User: The target is an aspartate kinase from the Terrabacteria group, possibly a single domain of it, and the binder is a nanobody, numbered sequentially along its chain.

Target sequence: MRDERIWIHGGEFLRVRVPAYLERSLQLALAGVHAPFFEHRDAGALEVVLQGSEWERIAPRFAGSTVTAGFRLVSVHPGPDSAFPARLRRALNEDGVEAALLPSFHHDHVLVRDDQLPRCLEVVRQLLSDSTAR

Starting design: EVQLVESGGGLVQPGGSLRLSCAASGGTSFSNVVGWFRQAPGKEREFVAAILTGSNPPAYADSVKGRFTISADNSKNTAYLQMNSLKPEDTAVYYCAKSNSNSSYDWGQGTLVTVSS

Folding the sequences together gives this model.
Amino acid sequence: MRDERIWIHGGEFLRVRVPAYLERSLQLALAGVHAPFFEHRDAGALEVVLQGSEWERIAPRFAGSTVTAGFRLVSVHPGPDSAFPARLRRALNEDGVEAALLPSFHHDHVLVRDDQLPRCLEVVRQLLSDSTAR
Amino acid sequence: EVQLVESGGGLVQPGGSLRLSCAASGGTSFSNVVGWFRQAPGKEREFVAAILTGSNPPAYADSVKGRFTISADNSKNTAYLQMNSLKPEDTAVYYCAKSNSNSSYDWGQGTLVTVSS
């Protein structure tokens, strides 16, 4: 049982952007992909963030996709704090951490380059421990 | 203003083991977050492992997963990297790192690990 508000996911994560004609096929394939994975649209294109091992299994069906590798995923469970996502984005930006915040209903997810992982973790740790943040 | 000193490097044969240490001094307490990096001659510095102690699993580069173990003892202001089943491609200068107030890392001086027959 994990006892933490910060979870470092094992393994590499990829950002994958598929051609428009493959989007339906990808959405169907995602039914067999193990969590965590994330979908969003950027300028009308579908982008998926998923574990490299999951992508490796389905990648032959998606020739023509753009893959960006070298990411780590950190999930943050701040408790009932509706302002936390904004404070997290600000803190990461102020510390120069290049990270993407990924959409989720109940958690804040940070996608970060592997060489930025220690900085990302320190920012998140400090933010969660700050009881008087304004 | 945290000073980091790595130690424990040396020459070892393939399949051998080494334990690296990173001692912190001269600043505020050693935080719960430590990263290890390495740089082979002519290559870019690369991530090896990171830990947030006390609550979750460490992260490892795929090339070292299962062979290296990162740990930290905050009461001693020291982090460790246990390296088992060493391979020639692990030859590098190993650095520990902590984030600093200038949006960068404080690095130690590095400790050389050479894996060779």
């Amino acid at each position: 049982m994990r006892d933490e508000r910060i979870w470092i996911h094992g393994g590499e994560f990829l950002r994958v952007r598929v051609p428009a004609y493959l989007e339906r096929s990808l959405q169907l394939a995602l039914a067999g992909v193990h969590a965590p994975f994330f979908e969003h649209r950027d300028a009308g294109a579908l982008e998926v963030v998923l574990q490299g091992s999951e992508w490796e299994r389905i990648a032959p069906r998606f020739a023509g996709s753009t893959v960006t590798a070298g990411f780590r995923l950190v999930s943050v469970h701040p408790g009932p704090d509706s302002a936390f996502p904004a404070r997290l984005r600000r803190a990461l930006n102020e510390d120069g951490v290049e990270a993407a915040l990924l959409p989720s209903f109940h958690h804040d997810h940070v996608l970060v380059r592997d060489d930025q992982l220690p900085r990302c973790l320190e920012v998140v740790r400090q933010l969660l421990s700050d009881s008087t943040a304004r | 203003e945290v000073q980091l000193v790595e130690s424990g490097g040396g020459l070892v044969q393939p399949g051998g083991s080494l334990r690296l240490s990173c001692a912190a001094s001269g600043g505020t307490s050693f935080s719960n977050v430590v990263g290890w990096f390495r740089q082979a001659p002519g290559k870019e510095r690369e991530f090896v492992a990171a830990i947030l102690t006390g609550s979750n699993p460490p992260a490892y580069a795929d090339s070292v997963k299962g062979r290296f173990t990162i740990s930290a003892d905050n009461s001693k202001n020291t982090a460790y990297l246990q390296m088992n089943s060493l391979k020639p491609e692990d030859t590098a200068v190993y650095y520990c790192a902590k984030s600093n107030s200038n949006s960068s890392y404080d690095w130690g001086q590095g400790t050389l690990v050479t894996v060779s027959s």

How does the nanobody sit?

Expert: All the structures and binding outcomes here are computed, not measured. The nanobody covers a helical stretch of the target, with its Val33, Phe37, Phe47 and Ala50 against a patch formed by target Asp114, Asp115, Leu117, Pro118, Leu121 and Glu122. In CDR3, Tyr105 packs on target Pro118 and Arg119 and hydrogen-bonds to the backbone there, while Ser103 reaches target Asp95. CDR2 lies along the target's Ile6, Trp7 and Ile8.

User: What does Gly35→Leu/Ser55→Lys/Ser99→Arg/Tyr105→Glu do to the binder?

Expert: It is expected to reduce affinity sharply, and no reliable pose emerges. Glutamate lacks the ring that Tyr105 lays on target Pro118, and Arg99 would put a positive charge beside target Arg119. Gly35 and Ser55 only graze the target. The blame cannot be assigned to any one mutation.

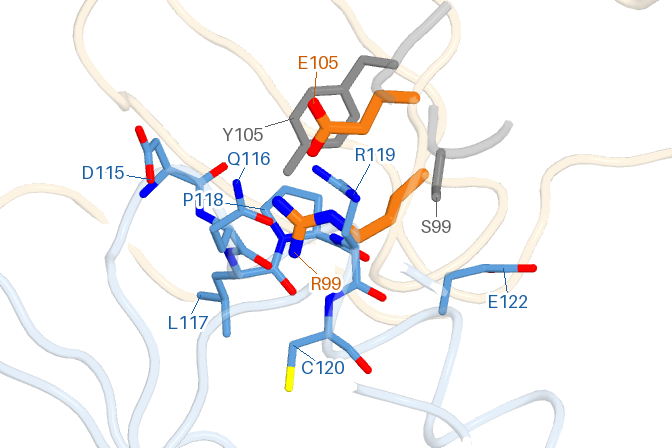
Ser99→Arg/Tyr105→Glu overlaid on the earlier pose near target Pro118, Arg119 and Glu122, with old side chains gray, new ones orange and target residues blue. Dashes in these pictures mark polar contacts in a single prediction; the text goes by what most predictions agree on, which may be fewer bonds.

User: And Ser55→Asp by itself?

Expert: The predicted effect is strongly negative. Ser55, in CDR2, just brushes target Asp3, and with aspartate the complex cannot be placed with confidence. Repulsion between the acids is possible, though so is a poor fit in the loop.

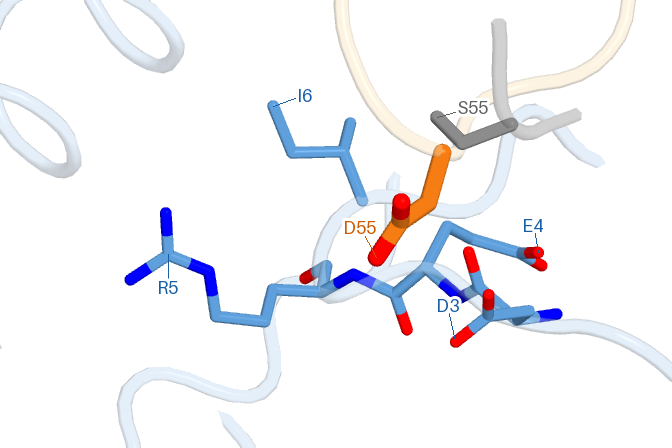
Ser55→Asp overlaid on the earlier pose beside target Asp3 and Glu4.

User: What about Ala59→Leu?

Expert: That variant is far inferior by the score. Ala59 lightly touches target Ile8 and Leu117, so leucine suits the neighbors chemically, yet no dependable pose remains. There may be too little room for it.

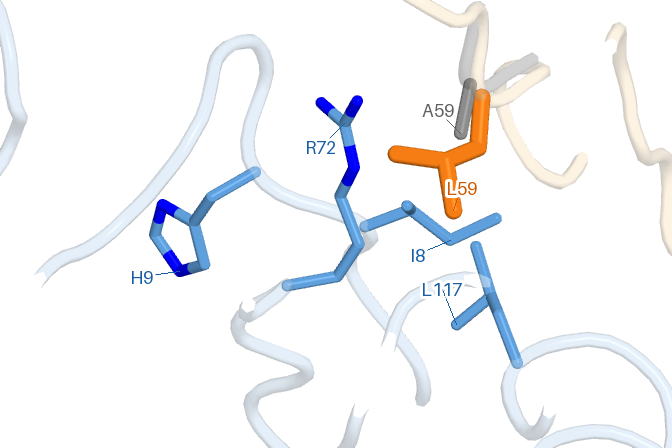
Ala59→Leu overlaid on the earlier pose among target Ile8, Arg72 and Leu117.

User: How does Ser55→Leu fare?

Expert: It is expected to hurt badly, again leaving the pose uncertain. Leucine is neutral, so charge alone cannot explain this position. A common explanation is that the spot near target Asp3 suits a small hydroxyl side chain.

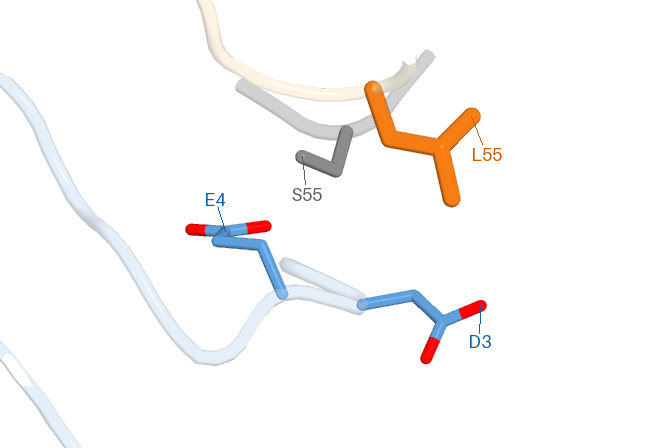
Ser55→Leu overlaid on the earlier pose beside target Asp3 and Glu4.

User: What happens with Thr53→Val/Ser104→Gly?

Expert: This pair is expected to enhance affinity, and the variant becomes the working design. Position 53 has no consistent target contact before or after, and position 104 still only skims target Arg119. The contacts do not explain the gain or show which mutation supplies it.

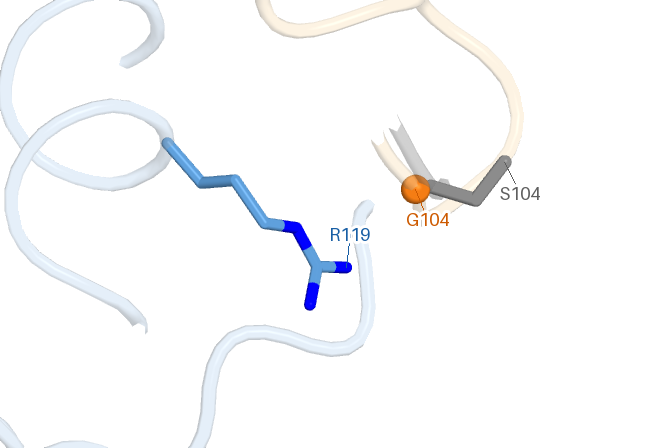
Ser104→Gly next to target Arg119.

User: On that background, what of Val33→Lys/Ala50→Leu/Ser55→Leu/Tyr105→Ser?

Expert: The predicted effect is large and negative, with no trustworthy pose. Val33 rests on target Pro118, Leu121 and Glu122, where lysine would bring charge into a partly hydrophobic patch. Leu50 could crowd target Leu117 and Pro118, and Ser105 removes the aromatic ring. Ser55→Leu was also unfavorable alone, so the others cannot be judged separately.

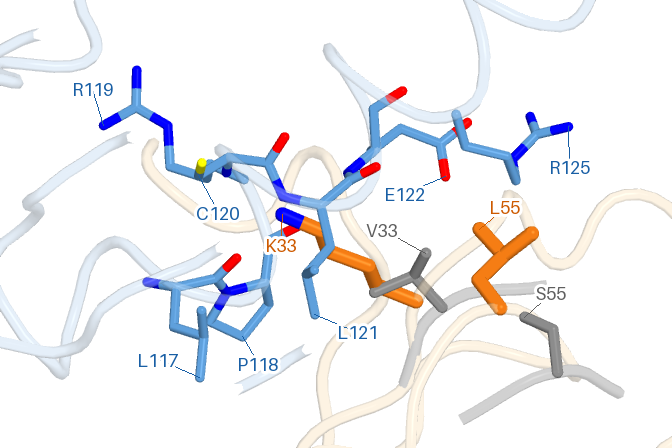
Val33→Lys/Ser55→Leu overlaid on the earlier pose, with target Pro118, Leu121 and Glu122.

User: And Asn32→Tyr/Ser55→Gln/Ser103→Phe/Tyr105→Asp?

Expert: By the score it is much inferior to the working design, and its placement is unresolved. Asn32 lies against target Arg125, and the backbone of Ser103 bonds to target Arg119. Rings may not fit at those positions, but the variant also replaces Ser55 and puts an acid where Tyr105 bonds to the backbone of target Asp115.

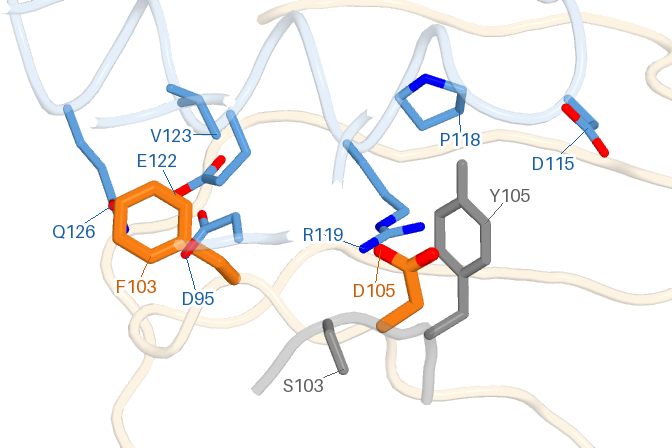
Ser103→Phe/Tyr105→Asp overlaid on the earlier pose near target Asp95, Asp115 and Arg119.

User: What does Ser99→Pro do?

Expert: It is expected to help, and it joins the working design. Serine lies against target Arg119 and Glu122, whereas proline packs on Pro118 and Glu122. Binder Ser103 also gains a hydrogen bond to target Asp95. Proline plausibly offers a compact nonpolar surface to the helix while stiffening the base of CDR3.

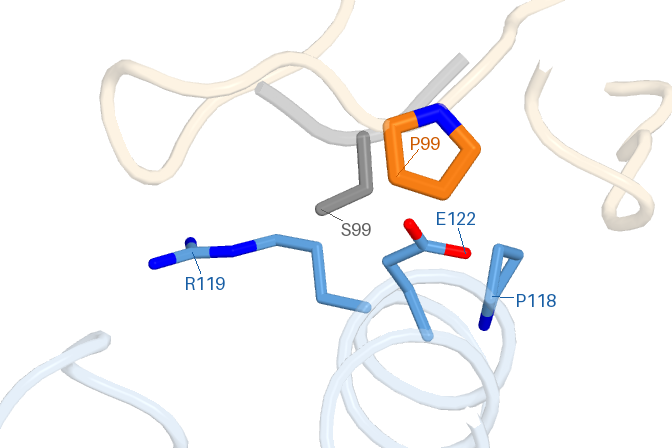
Ser99→Pro against target Pro118, Arg119 and Glu122.

User: How about Gly54→Phe/Pro57→Met/Ser103→Ala/Tyr105→His?

Expert: Predicted affinity drops steeply, and no convincing complex forms. Gly54 makes a backbone-to-backbone hydrogen bond with target Asp3, which may require a shape that glycine adopts most easily. Ala103 has no hydroxyl for target Asp95, and the packing of Pro57 on target Trp7 and of Tyr105 on the helix could also suffer.

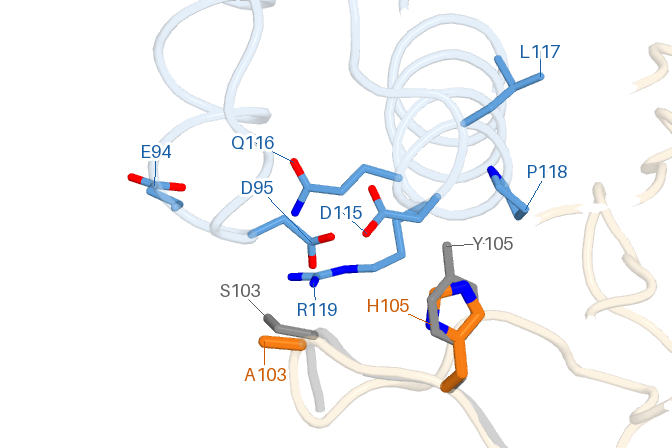
Ser103→Ala/Tyr105→His overlaid on the earlier pose near target Asp95, Pro118 and Arg119.

User: What is the outcome of Ala59→Tyr/Gly104→Gln?

Expert: The pair is expected to hurt greatly and yields no firm pose. Both mutations enlarge small residues that hardly touch the target, Ala59 near its Ile8 and Leu117, and Gly104 near its Arg119. This fits the crowding suspected with Leu59, although Gln104 may contribute.

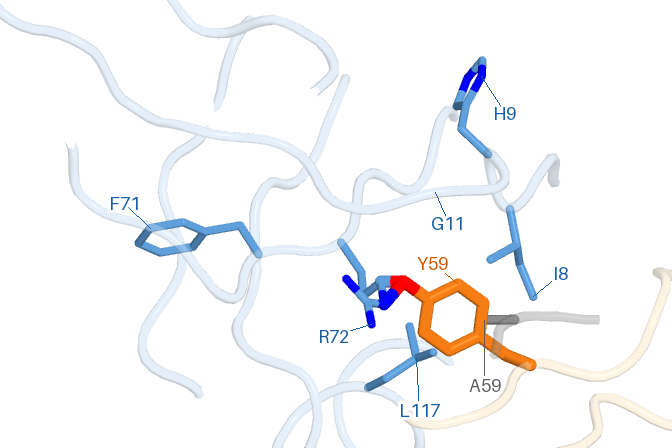
Ala59→Tyr near target Ile8, Arg72 and Leu117.

User: And Gly54→Ala/Pro57→Thr/Ser103→Asn/Tyr105→Gln?

Expert: This variant scores as far inferior, with no reliable placement. Asparagine and glutamine can still hydrogen-bond, but Gln105 offers no flat ring to target Pro118 and Arg119. Changing Gly54 and Pro57 could also reshape CDR2 beside target Asp3 and Trp7. The causes remain entangled.

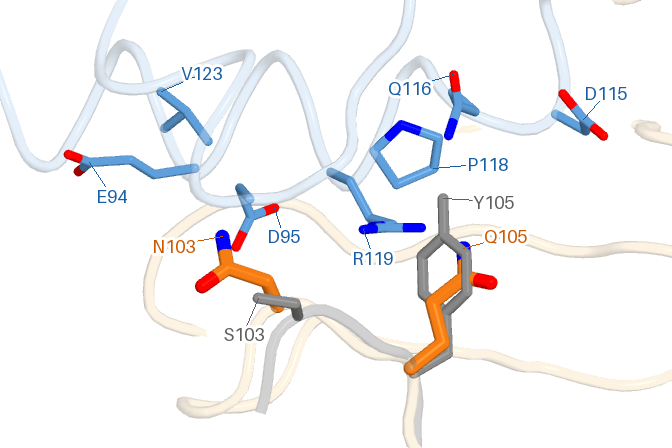
Ser103→Asn/Tyr105→Gln overlaid on the earlier pose near target Asp95, Asp115 and Arg119.

User: What about Pro57→Phe/Pro99→Lys?

Expert: The predicted effect is heavily negative, and the pose becomes uncertain. Pro57 packs on target Trp7, and Pro99 on target Pro118 and Glu122. Lysine could pair with that glutamate, but it gives up proline's compact shape, while phenylalanine may be too bulky at 57. Either could be responsible.

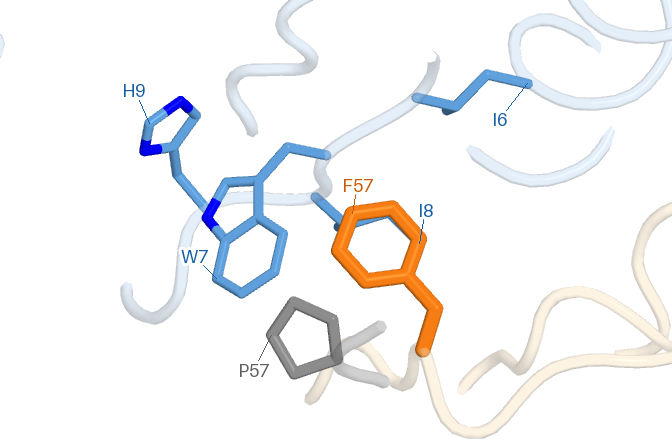
Pro57→Phe overlaid on the earlier pose beside target Ile6, Trp7 and Ile8.

User: How does Phe30→Ser/Pro57→Leu/Ser101→Arg/Asn102→Arg fare?

Expert: It is superior by the score and becomes the working design. Position 57 trades target Trp7 for Ile6 and Ile8, natural partners for leucine. Positions 30 and 101 had no stable contacts, but the backbone of Ser30 now bonds to target Arg125, and Arg101 forms a salt bridge with target Asp95. Position 102 still makes no lasting contact.

Elsewhere, binder Ser55 gains a hydrogen bond to target Asp3 and binder Phe47 picks up target Pro118, while binder Leu52 leaves target Ile6 and binder Ser103 releases target Asp95. The credit belongs to the set as a whole.

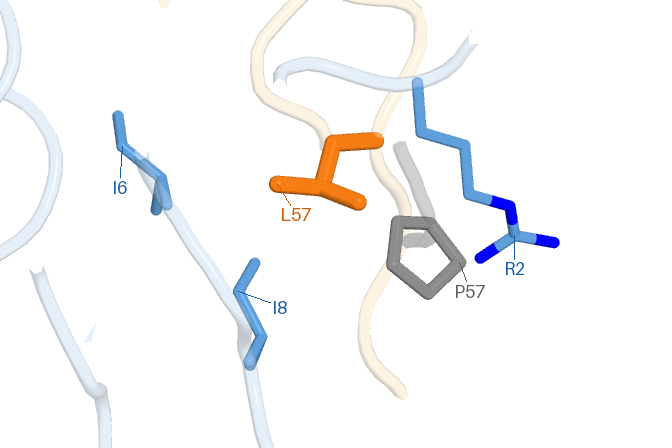
Pro57→Leu, with the old binder overlaid on the new pose, beside target Arg2, Ile6 and Ile8.

User: What follows from Leu52→Lys/Leu57→Phe?

Expert: A large reduction in affinity is expected, with no credible pose. Leu52 packs on target Arg125, so lysine would bring like charges together. Phenylalanine may also fit target Ile6 and Ile8 less well than leucine does, though neither mutation is isolated.

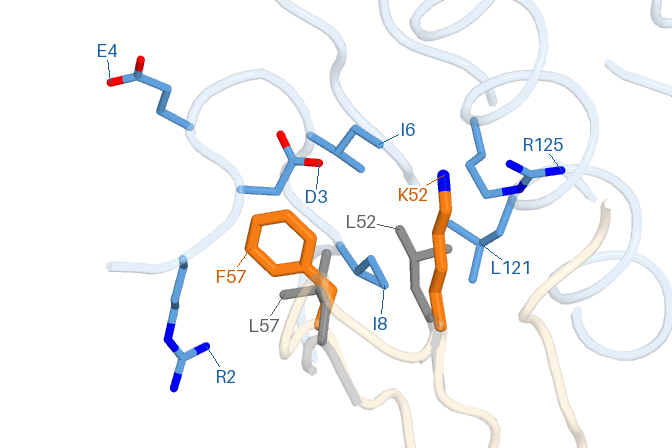
Leu52→Lys/Leu57→Phe overlaid on the earlier pose near target Ile6, Ile8 and Arg125.

User: And Val33→His/Gly104→Tyr?

Expert: These are expected to hurt severely, and the binder cannot be confidently positioned. Histidine is larger and more polar than the valine nestled against target Pro118, Leu121 and Glu122. Tyrosine adds bulk where glycine barely meets target Arg119. Crowding at either site is plausible.

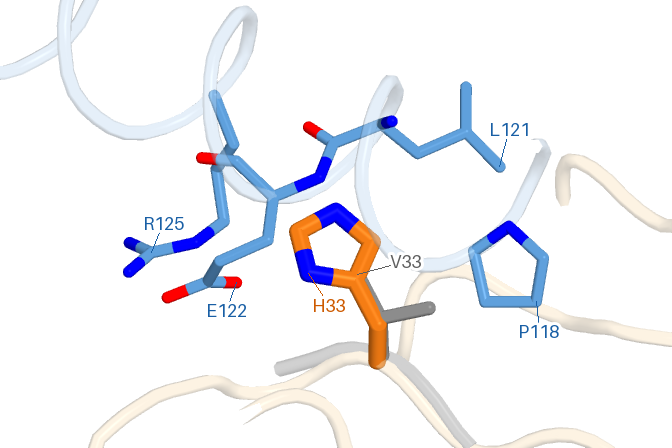
Val33→His overlaid on the earlier pose against target Pro118, Leu121 and Glu122.

User: What does Pro99→Ala do?

Expert: The predicted effect is negative, though the complex keeps a pose. Proline here packs on target Pro118, Arg119 and Glu122, while alanine retains only Glu122. Being small and nonpolar seems insufficient, and the ring's surface or rigidity probably matters. Pro99 stays.

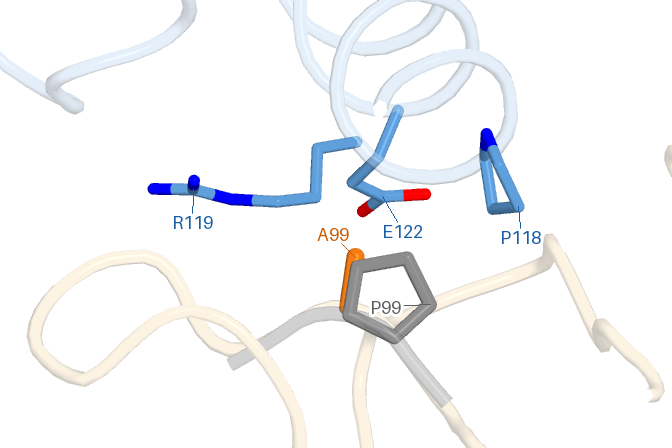
Pro99→Ala beside target Pro118, Arg119 and Glu122.

User: What about Ser31→Phe/Ala50→Ser/Leu57→Ile/Gly104→Phe?

Expert: It is markedly inferior by the score and has no dependable pose. Rings replace Ser31, which skims target Glu122 and Arg125, and Gly104, which skims target Arg119. Ser50 adds polarity near target Pro118, and Ile57 changes the branching against target Ile6 and Ile8. The old contacts do not single out a cause.

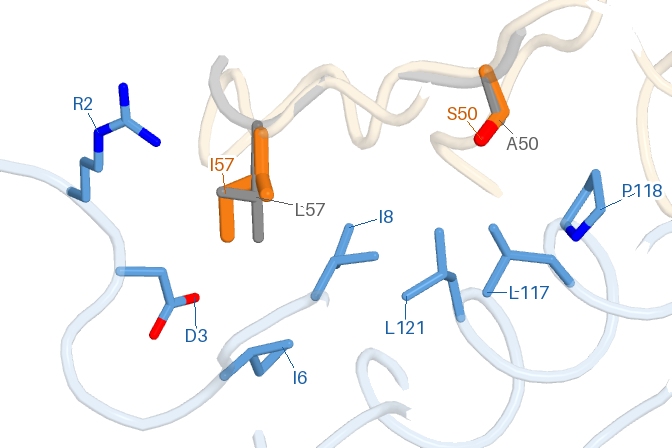
Ala50→Ser/Leu57→Ile overlaid on the earlier pose near target Ile6, Ile8 and Pro118.

User: Which design comes out best overall?

Expert: The working design, carrying Phe30→Ser/Thr53→Val/Pro57→Leu/Ser99→Pro/Ser101→Arg/Asn102→Arg/Ser104→Gly. It is far superior to the start by the score, and its interface is confidently predicted.

Final design: EVQLVESGGGLVQPGGSLRLSCAASGGTSSSNVVGWFRQAPGKEREFVAAILVGSNLPAYADSVKGRFTISADNSKNTAYLQMNSLKPEDTAVYYCAKPNRRSGYDWGQGTLVTVSS

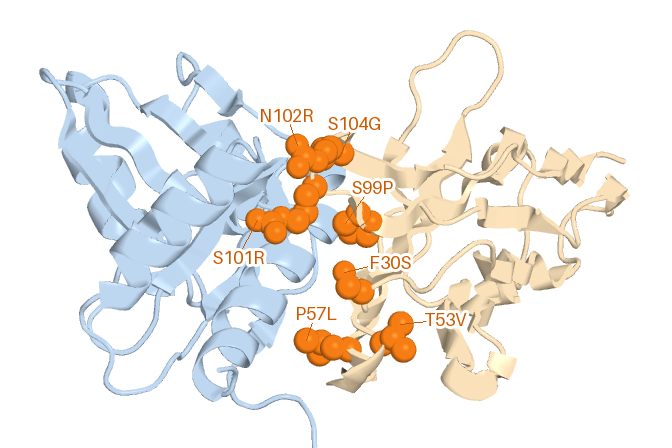
The whole final complex, with the target pale blue, the binder pale orange and side chains that differ from the start as orange spheres.

User: So what does this target want from a binder?

Expert: The predictions favor nonpolar and aromatic cover for the helical patch around target Pro118, supplied by binder Val33, Phe37, Phe47, Pro99 and Tyr105. Proline at 99 has direct support over both serine and alanine. Tyr105 combines ring packing with a hydrogen bond to the backbone of target Asp115, and every variant replacing it fares poorly, though always with other mutations present.

Along the strand bearing target Ile6 and Ile8, the favored design uses Leu57 and a small Ala59. Polar contacts surround this core, pairing binder Ser55 with target Asp3, binder Arg101 with target Asp95, and the backbones of binder Ser30 and Tyr60 with target Arg125 and Arg72, respectively. Ser30, Leu57 and Arg101 are supported only as part of a group.

The clearest things to avoid are aspartate or leucine at binder position 55 and leucine at 59. Combined variants also suggest caution with bulk at 33, 54 and 104, and with positive charge at 52 and 99, near the target's arginines. In these predictions, a residue that hardly touches the target does not necessarily have room to grow.